# Substitutions in an antibody Fv against a Halomonas cupin domain-containing protein

Target, a cupin domain-containing protein from Halomonas: MKNKILGKINRLDELPVYSPPGHSGTTNRRLVLAEEAEDFEMVHGSIAPGGEAEEHCHPDSYQAIYVLSGLAQVRLNGTDDYCCQAGDTINIPKGVKHFVKSVGETNLEMIIVYSPPISRQGA

Starting Fv, with heavy (HC) and light (LC) chains each numbered sequentially: VH: DVQLVESGGGLVQPGGSRKLSCAASGFDIEDYQIHWVRQAPEKGLEWVAYISFSESTKYYADTVKGRFTISRDNPKNTLFLQMTSLRSEDTAMYYCARLEHLGSGFLRYMDVWGAGTTVTVSS VL: DIQLTQSPASLAVSLGQRVTISCRASESLLYLGYNYLQWYQQKPGQPPKLLIYAASNLASGVPARFSGSGSGTDFSLNIHPVEEDDIAMYFCQQNYQIPRTFGGGTKLEIK

Co-folded model of the target and the binder:
Amino acid sequence: MKNKILGKINRLDELPVYSPPGHSGTTNRRLVLAEEAEDFEMVHGSIAPGGEAEEHCHPDSYQAIYVLSGLAQVRLNGTDDYCCQAGDTINIPKGVKHFVKSVGETNLEMIIVYSPPISRQGA
Amino acid sequence: DVQLVESGGGLVQPGGSRKLSCAASGFDIEDYQIHWVRQAPEKGLEWVAYISFSESTKYYADTVKGRFTISRDNPKNTLFLQMTSLRSEDTAMYYCARLEHLGSGFLRYMDVWGAGTTVTVSS
Amino acid sequence: DIQLTQSPASLAVSLGQRVTISCRASESLLYLGYNYLQWYQQKPGQPPKLLIYAASNLASGVPARFSGSGSGTDFSLNIHPVEEDDIAMYFCQQNYQIPRTFGGGTKLEIK
Repeated sequence: MKNKILGKINRLDELPVYSPPGHSGTTNRRLVLAEEAEDFEMVHGSIAPGGEAEEHCHPDSYQAIYVLSGLAQVRLNGTDDYCCQAGDTINIPKGVKHFVKSVGETNLEMIIVYSPPISRQGA
Repeated sequence: DVQLVESGGGLVQPGGSRKLSCAASGFDIEDYQIHWVRQAPEKGLEWVAYISFSESTKYYADTVKGRFTISRDNPKNTLFLQMTSLRSEDTAMYYCARLEHLGSGFLRYMDVWGAGTTVTVSS
Repeated sequence: DIQLTQSPASLAVSLGQRVTISCRASESLLYLGYNYLQWYQQKPGQPPKLLIYAASNLASGVPARFSGSGSGTDFSLNIHPVEEDDIAMYFCQQNYQIPRTFGGGTKLEIK
């Protein structure tokens, strides 16, 4: 039997934590599940100072990152270096190599969206 | 055919230096993570280092930090390991190994290994 | 750092028997249904060769007598039936995070 489709509220501190492969110092929580939205997923990410995501790409998903607080060193396109702060959006098309490092004195806090979801693609 | 060939090994005195090369053919090294892994005589495997796709970051095992430097020359399709301040415990067969192309995000394993080059640190 | 504890360190079995090699990770290697745990075979005088990726997937050209199982923190490599060609060192390895780490290895001998 399929469940009734209902809206709900998630409380951040009640969501399960995980650390993705290729990250150091990262604590993520899924805000919108792929099973729920189907067309996208949304993640809250927190990276401790000095922590980083190893350079990679997502061949089948667009990724957008909105910075809530902290400072990010970001490399895009294999060549371009940026410093990003609260209010900035990092837009990462399918297949684009990217690297992210938390370089401030406080955690880098982010909202991350993938479309289509990577969690249903196994990466 | 996909191949990795290490060279530059040999006998060196303690405190000495040595530069290893890993020449790739059949693929472009800029599209893969290529790792150095070593094996002391009659011992297990120890991961040593890798360099990110865009060369934005270099990663080292704690046992070699500050003494070894990884680099690559993409036009020559060659990876290097510059070793300095060599110690007897650095005596090993040094392999380079390719991880799967990043396109899937799932498949992160060392699929191609070279035959290795031996470094012997002895007075 | 993620430590991989491999057991036994060595074993000797008769041809045709079953071998099970254990690898335990200090932290879970599971992400989005994928286990970041590999098995490598290293015959004397040769570089390592990939046997199993993602805990349970047979690499190309590897005989079906090899299999992998487990998830999260507990993994096994199974060989049945053991053949003389299987005399080697076997290593598990994780690519979940830096530093990449290997198990201590298991030496397989034939009685």

All structures and changes in binding are computational predictions, unconfirmed by measurement.

## HC Gln33Met + HC Ser56Ala + HC Ser104Asn

HC Gln33 grazes target Glu54 and Glu55, HC Ser56 rests against target Arg75, and HC Ser104 brushes target Pro59. The predicted effect is neutral, and the starting design remains the parent. HC Met33 and HC Ala56 make only marginal contact, while HC Asn104 meets target Ala123. Hydrogen bonds gained and lost elsewhere may balance out.

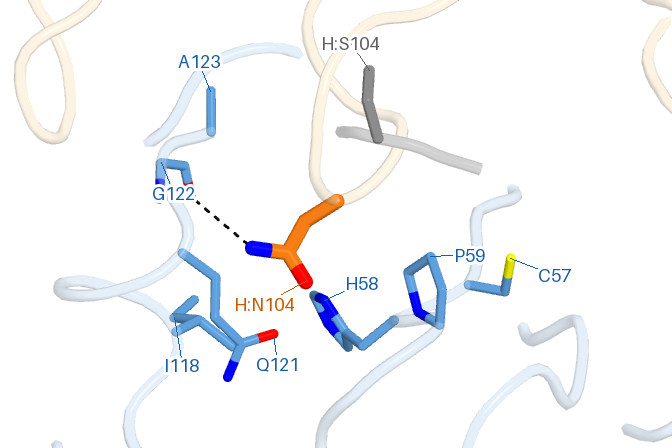
HC Ser104Asn (old side chain gray, new orange) with target His58, Pro59 and Ala123 (blue). Throughout, dashed lines are the polar contacts of just the one model drawn; a bond that most other predictions lack is treated as absent in the text.

## HC Phe53Tyr + HC Phe106Tyr + LC Tyr96Asn

HC Phe53 contacts target Glu55 and Lys97, HC Phe106 meets target Gln121, and LC Tyr96 lies along target Ser19 to Gly22. The predicted loss is large, with no reliable pose. Removing an aromatic ring from target Pro20 and Pro21 may contribute, though the added HC hydroxyls could also interfere.

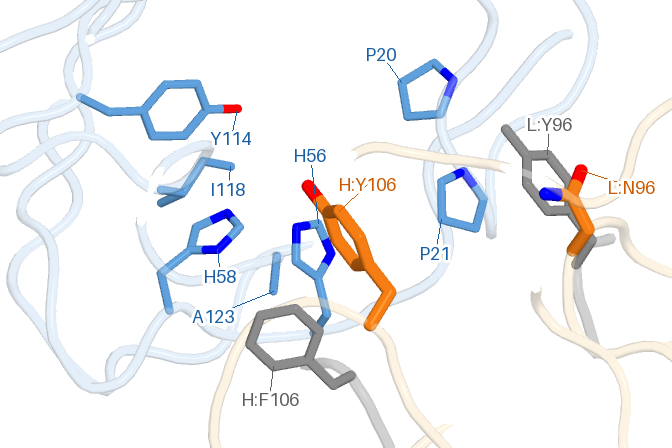
HC Phe106Tyr + LC Tyr96Asn overlaid on the parent's pose, with target Pro20, Pro21 and His58.

## HC Arg108Leu + LC Tyr31His + LC Arg100Tyr

HC Arg108 skims target Pro21 and Gly22, LC Tyr31 covers target Tyr18, Pro20 and Pro21, and LC Arg100 forms a salt bridge with target Glu54. The variant is predicted to bind far worse, and its placement is uncertain. Lost charge pairing and reduced nonpolar packing are both plausible causes.

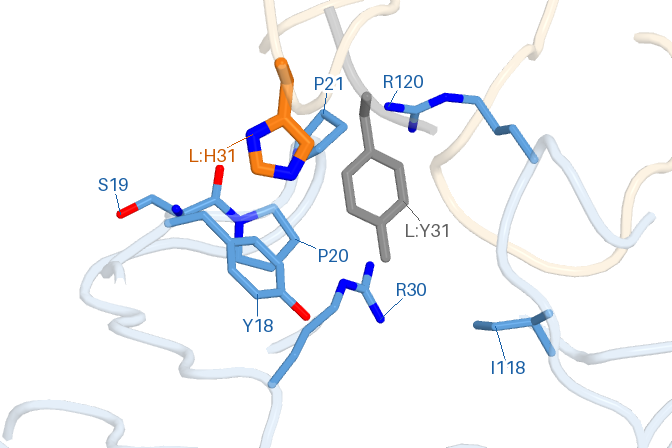
LC Tyr31His with target Tyr18, Pro20 and Pro21.

## HC Asp31Glu + HC Phe53Asn + LC Tyr31Met

HC Asp31 has no stable contact, whereas HC Phe53 lies against target Glu55 and Lys97, and LC Tyr31 against target Tyr18, Pro20 and Pro21. Predicted affinity is much lower. No dependable pose emerges, so the loss of aromatic packing is only a suspected cause.

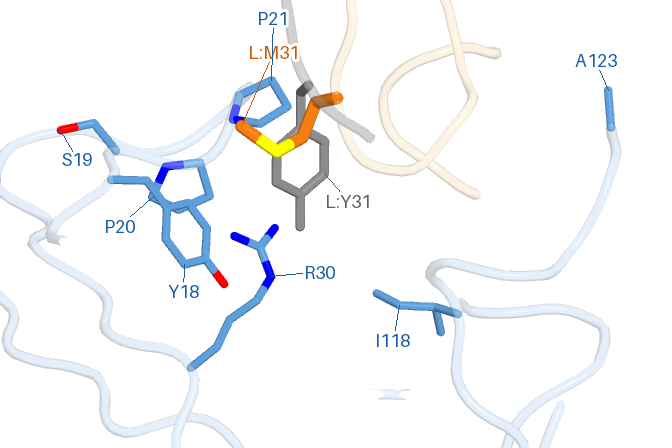
LC Tyr31Met with target Tyr18, Pro20 and Pro21.

## HC Tyr50Leu + HC Gly105Leu + LC Ile98Trp

HC Tyr50 hydrogen-bonds to target Glu54, which LC Ile98 grazes, and HC Gly105 brushes target Ala123. The predicted effect is strongly negative, leaving the binding geometry unclear. Leucine cannot replace the tyrosine's hydrogen bond, and the other, enlarged side chains may crowd the interface.

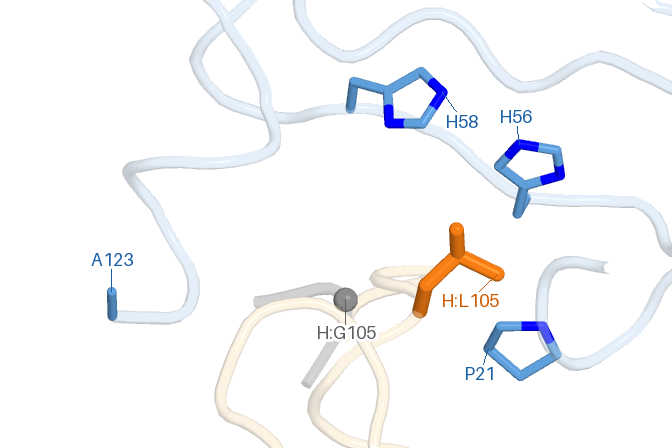
HC Gly105Leu with target His56, His58 and Ala123.

## HC Ser56Ala + HC Phe106Leu + LC Tyr31Phe

HC Ser56 contacts target Arg75, HC Phe106 target Gln121, and LC Tyr31 target Tyr18, Pro20 and Pro21. Predicted affinity is essentially unchanged, and the parent stays. HC Ala56 reaches target Arg75 and Phe99, and HC Leu106 meets target His56. LC Phe31 preserves the tyrosine's packing, suggesting that this hydroxyl is dispensable.

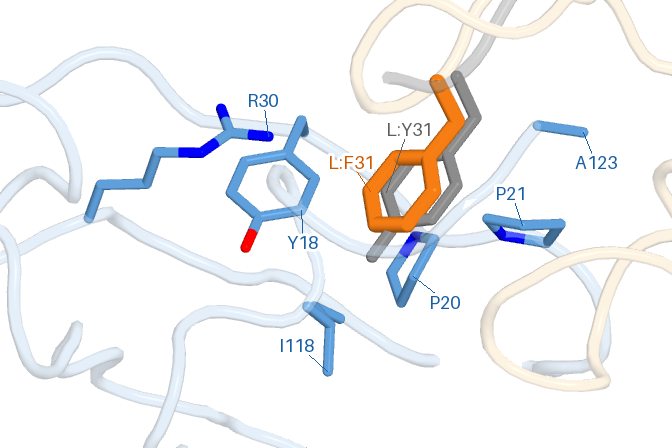
LC Tyr31Phe with target Tyr18, Pro20 and Pro21.

## HC Tyr50Phe + HC Gly103Arg + HC Phe106Tyr

HC Tyr50 donates a hydrogen bond to target Glu54, HC Gly103 skims target Pro59, and HC Phe106 touches target Gln121. The modelled interface deteriorates. HC Phe50 scarcely reaches target Glu54, HC Arg103 finds no lasting partner, and HC Tyr106 hydrogen-bonds to target His58. Losing the carboxylate bond and nearby contacts may outweigh the gains.

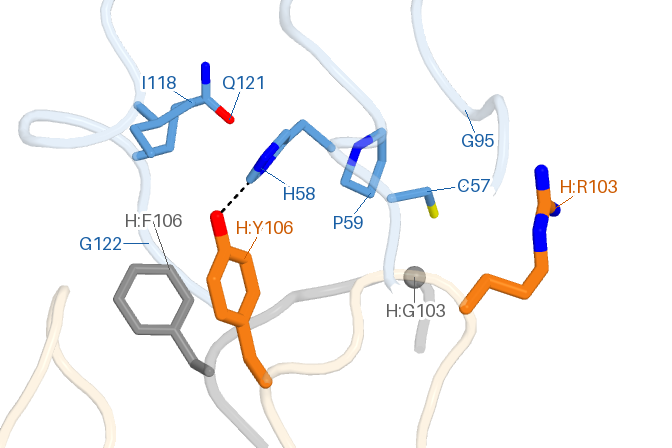
HC Phe106Tyr + HC Gly103Arg with target His58, Pro59 and Gln121.

## HC Ser52Leu + HC Phe53Tyr + HC Ser54Asn

HC Ser52 grazes target Glu55, which hydrogen-bonds with the HC Phe53 backbone and with both backbone and side chain of HC Ser54. A large predicted loss follows, without a trustworthy pose. Larger side chains may keep this loop from fitting around the carboxylate.

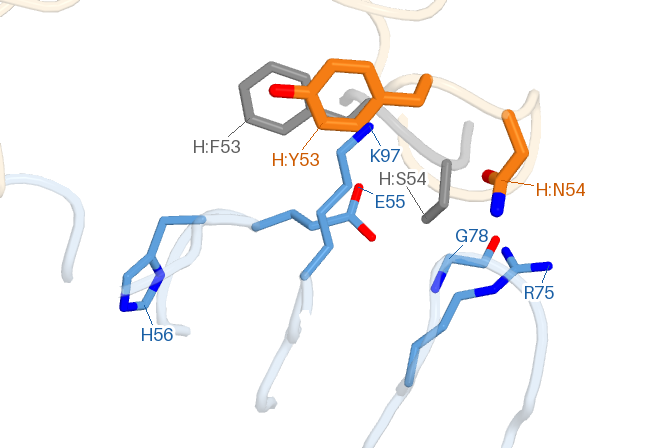
HC Phe53Tyr + HC Ser54Asn overlaid on the parent's pose, with target Glu55, Arg75 and Lys97.

## HC Phe53Trp + HC Ser56Ala

HC Phe53 sits against target Glu55 and Lys97, and HC Ser56 against target Arg75. This variant is predicted to bind better and becomes the parent. Those contacts persist, while HC Trp53 adds target His56 and HC Ala56 adds target Phe99. The broader indole plausibly improves packing, although neither substitution is tested alone.

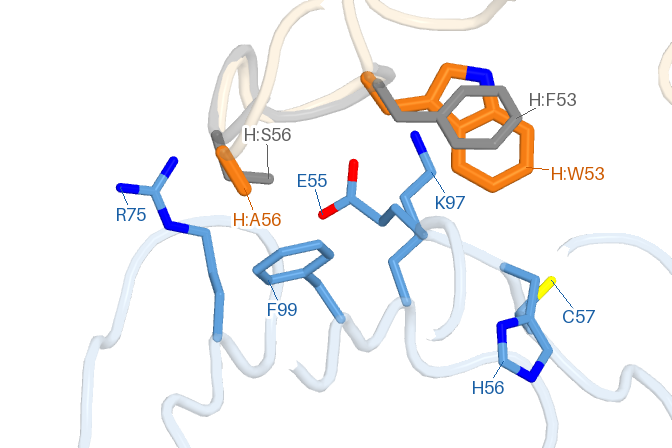
HC Phe53Trp + HC Ser56Ala with target Glu55, His56, Arg75, Lys97 and Phe99.

## HC Ser52Gly + HC Phe106Leu + HC Arg108Trp

In this parent, HC Ser52 brushes target Glu55, HC Phe106 lacks a stable partner, and HC Arg108 grazes target Glu55 and His56. The predicted effect is positive, and all three substitutions carry forward. HC Leu106 meets target Gln121, HC Trp108 covers target Pro21, and HC Gly52 still makes little contact. HC Gln33 and HC Ser54 gain hydrogen bonds to the target backbone, though the latter loses those to target Arg75. Added nonpolar packing and a resettled loop may both help.

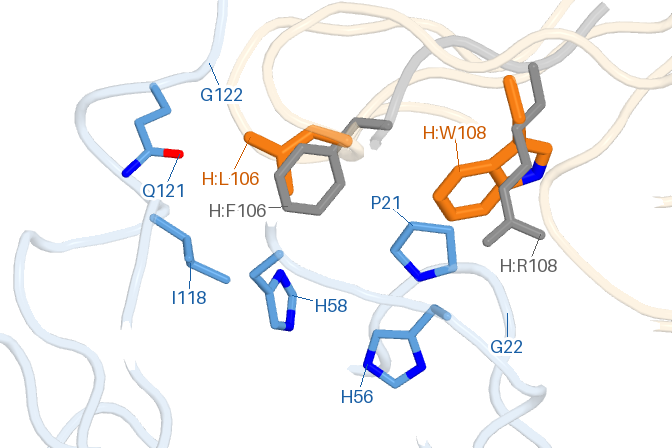
HC Phe106Leu + HC Arg108Trp with target Pro21, His58 and Gln121.

## HC Tyr50Leu + HC Tyr59Phe

HC Tyr50 and HC Tyr59 hydrogen-bond to target Glu54 and Glu52, respectively. The modelled interface deteriorates sharply. HC Leu50 makes no consistent contact, HC Phe59 merely rests against target Glu52, and HC Ser54 loses bonds to target Glu55 and Gly78. This acidic patch appears to need hydrogen-bond donors.

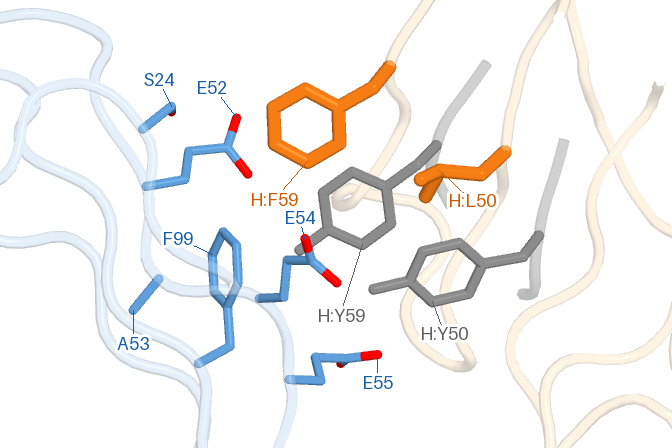
HC Tyr59Phe + HC Tyr50Leu with target Glu52, Glu54 and Glu55.

## HC Tyr50Glu + HC Tyr59Gln + LC Arg100His

Target Glu54 accepts a hydrogen bond from HC Tyr50 and pairs with LC Arg100, while HC Tyr59 bonds to target Glu52. Predicted affinity is far lower. HC Gln59 keeps its hydrogen bond, but HC Glu50 brings negative charge beside target Glu54, which LC His100 hardly reaches. Repulsion and the missing salt bridge probably both contribute.

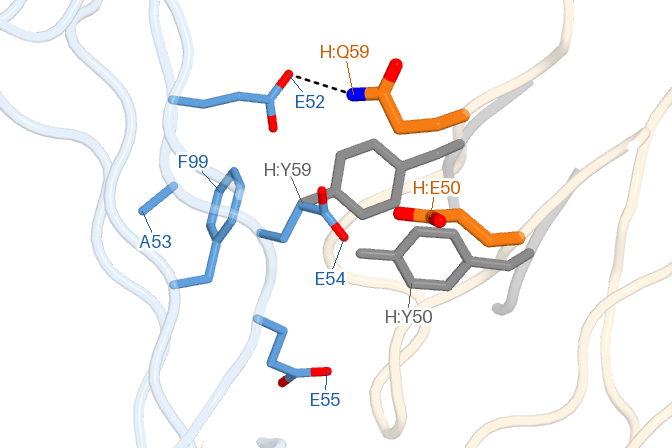
HC Tyr59Gln + HC Tyr50Glu with target Glu52 and Glu54.

## HC Leu102Ile + HC Ser104Asn + LC Leu32Ile

HC Leu102 has no persistent contact, HC Ser104 hydrogen-bonds to target Asp60 and touches target Gln121, and LC Leu32 contacts target Ser119 and Ala123. The result is a predicted gain, and the variant becomes the parent. HC Asn104 hydrogen-bonds with target His58, Ser61 and the Asp60 backbone, while neither isoleucine adds contacts. This network may explain the gain, but the substitution is not isolated, and it forms no such bonds in the earlier, neutral variant.

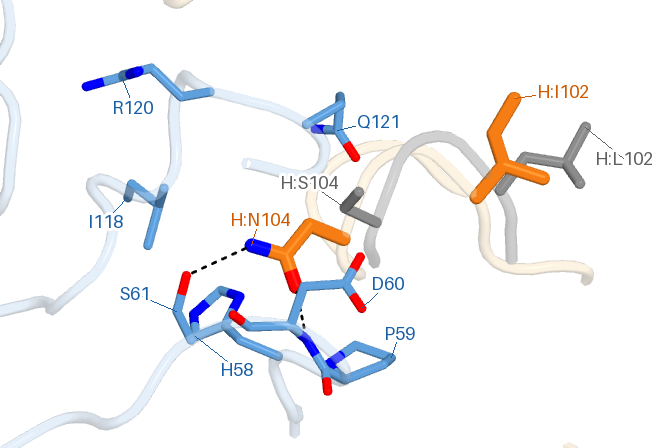
HC Ser104Asn + HC Leu102Ile with target His58, Asp60 and Ser61.

## HC Ser54Asn + HC Asn104Val + LC Tyr31Trp

HC Ser54 bonds to target Glu55 and Gly78, and HC Asn104 to target His58, Asp60 and Ser61. LC Tyr31 covers target Tyr18, Pro20 and Pro21. The variant is predicted to bind much worse and cannot be placed reliably. Valine lacks a polar side chain, and the other, larger residues may fit poorly.

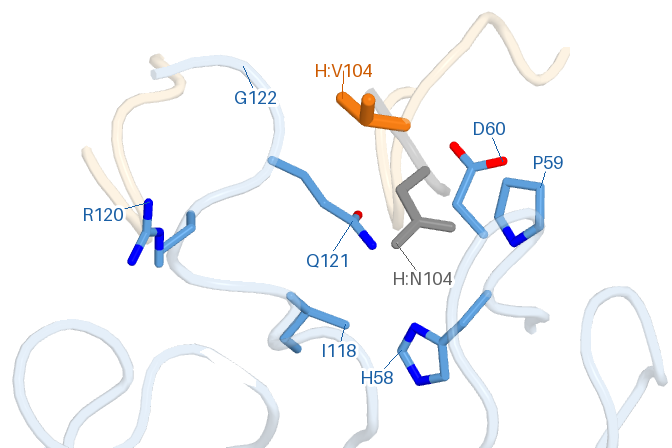
HC Asn104Val with target His58, Asp60 and Gln121.

## The best design and what the predictions favor

The best design carries HC Ser52Gly + HC Phe53Trp + HC Ser56Ala + HC Leu102Ile + HC Ser104Asn + HC Phe106Leu + HC Arg108Trp + LC Leu32Ile and is predicted to bind far better than the start.

Its sequence: VH: DVQLVESGGGLVQPGGSRKLSCAASGFDIEDYQIHWVRQAPEKGLEWVAYIGWSEATKYYADTVKGRFTISRDNPKNTLFLQMTSLRSEDTAMYYCARLEHIGNGLLWYMDVWGAGTTVTVSS VL: DIQLTQSPASLAVSLGQRVTISCRASESLLYIGYNYLQWYQQKPGQPPKLLIYAASNLASGVPARFSGSGSGTDFSLNIHPVEEDDIAMYFCQQNYQIPRTFGGGTKLEIK

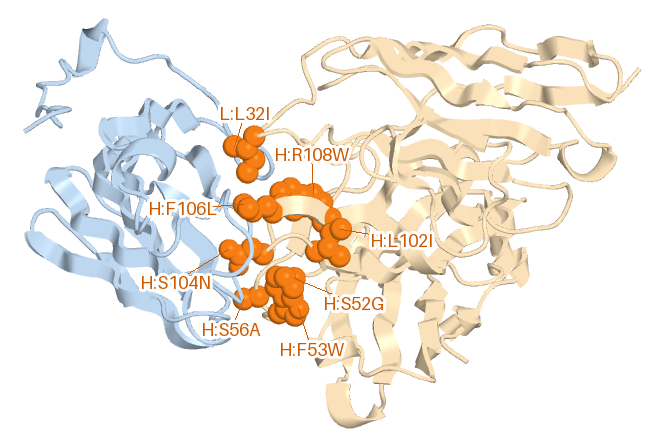
The whole complex, with the target pale blue, the binder pale orange and substituted side chains as orange spheres.

Because substitutions come in groups, preferences at single positions are inferences. The predictions favor donors and positive charge facing the target's glutamates: HC Tyr59 for Glu52, HC Tyr50 and LC Arg100 for Glu54, and the compact HC Ser54 for Glu55. They favor aromatic rings around target Pro20 and Pro21, from LC Tyr31 (or phenylalanine), LC Tyr36, LC Tyr96 and HC Trp108. A broad ring at HC 53 suits target His56 and Lys97, and an amide at HC 104 suits the target loop from His58 to Ser61.

The predictions disfavor removing these donors or rings, placing negative charge near target Glu54, and enlarging HC 52 or HC 54.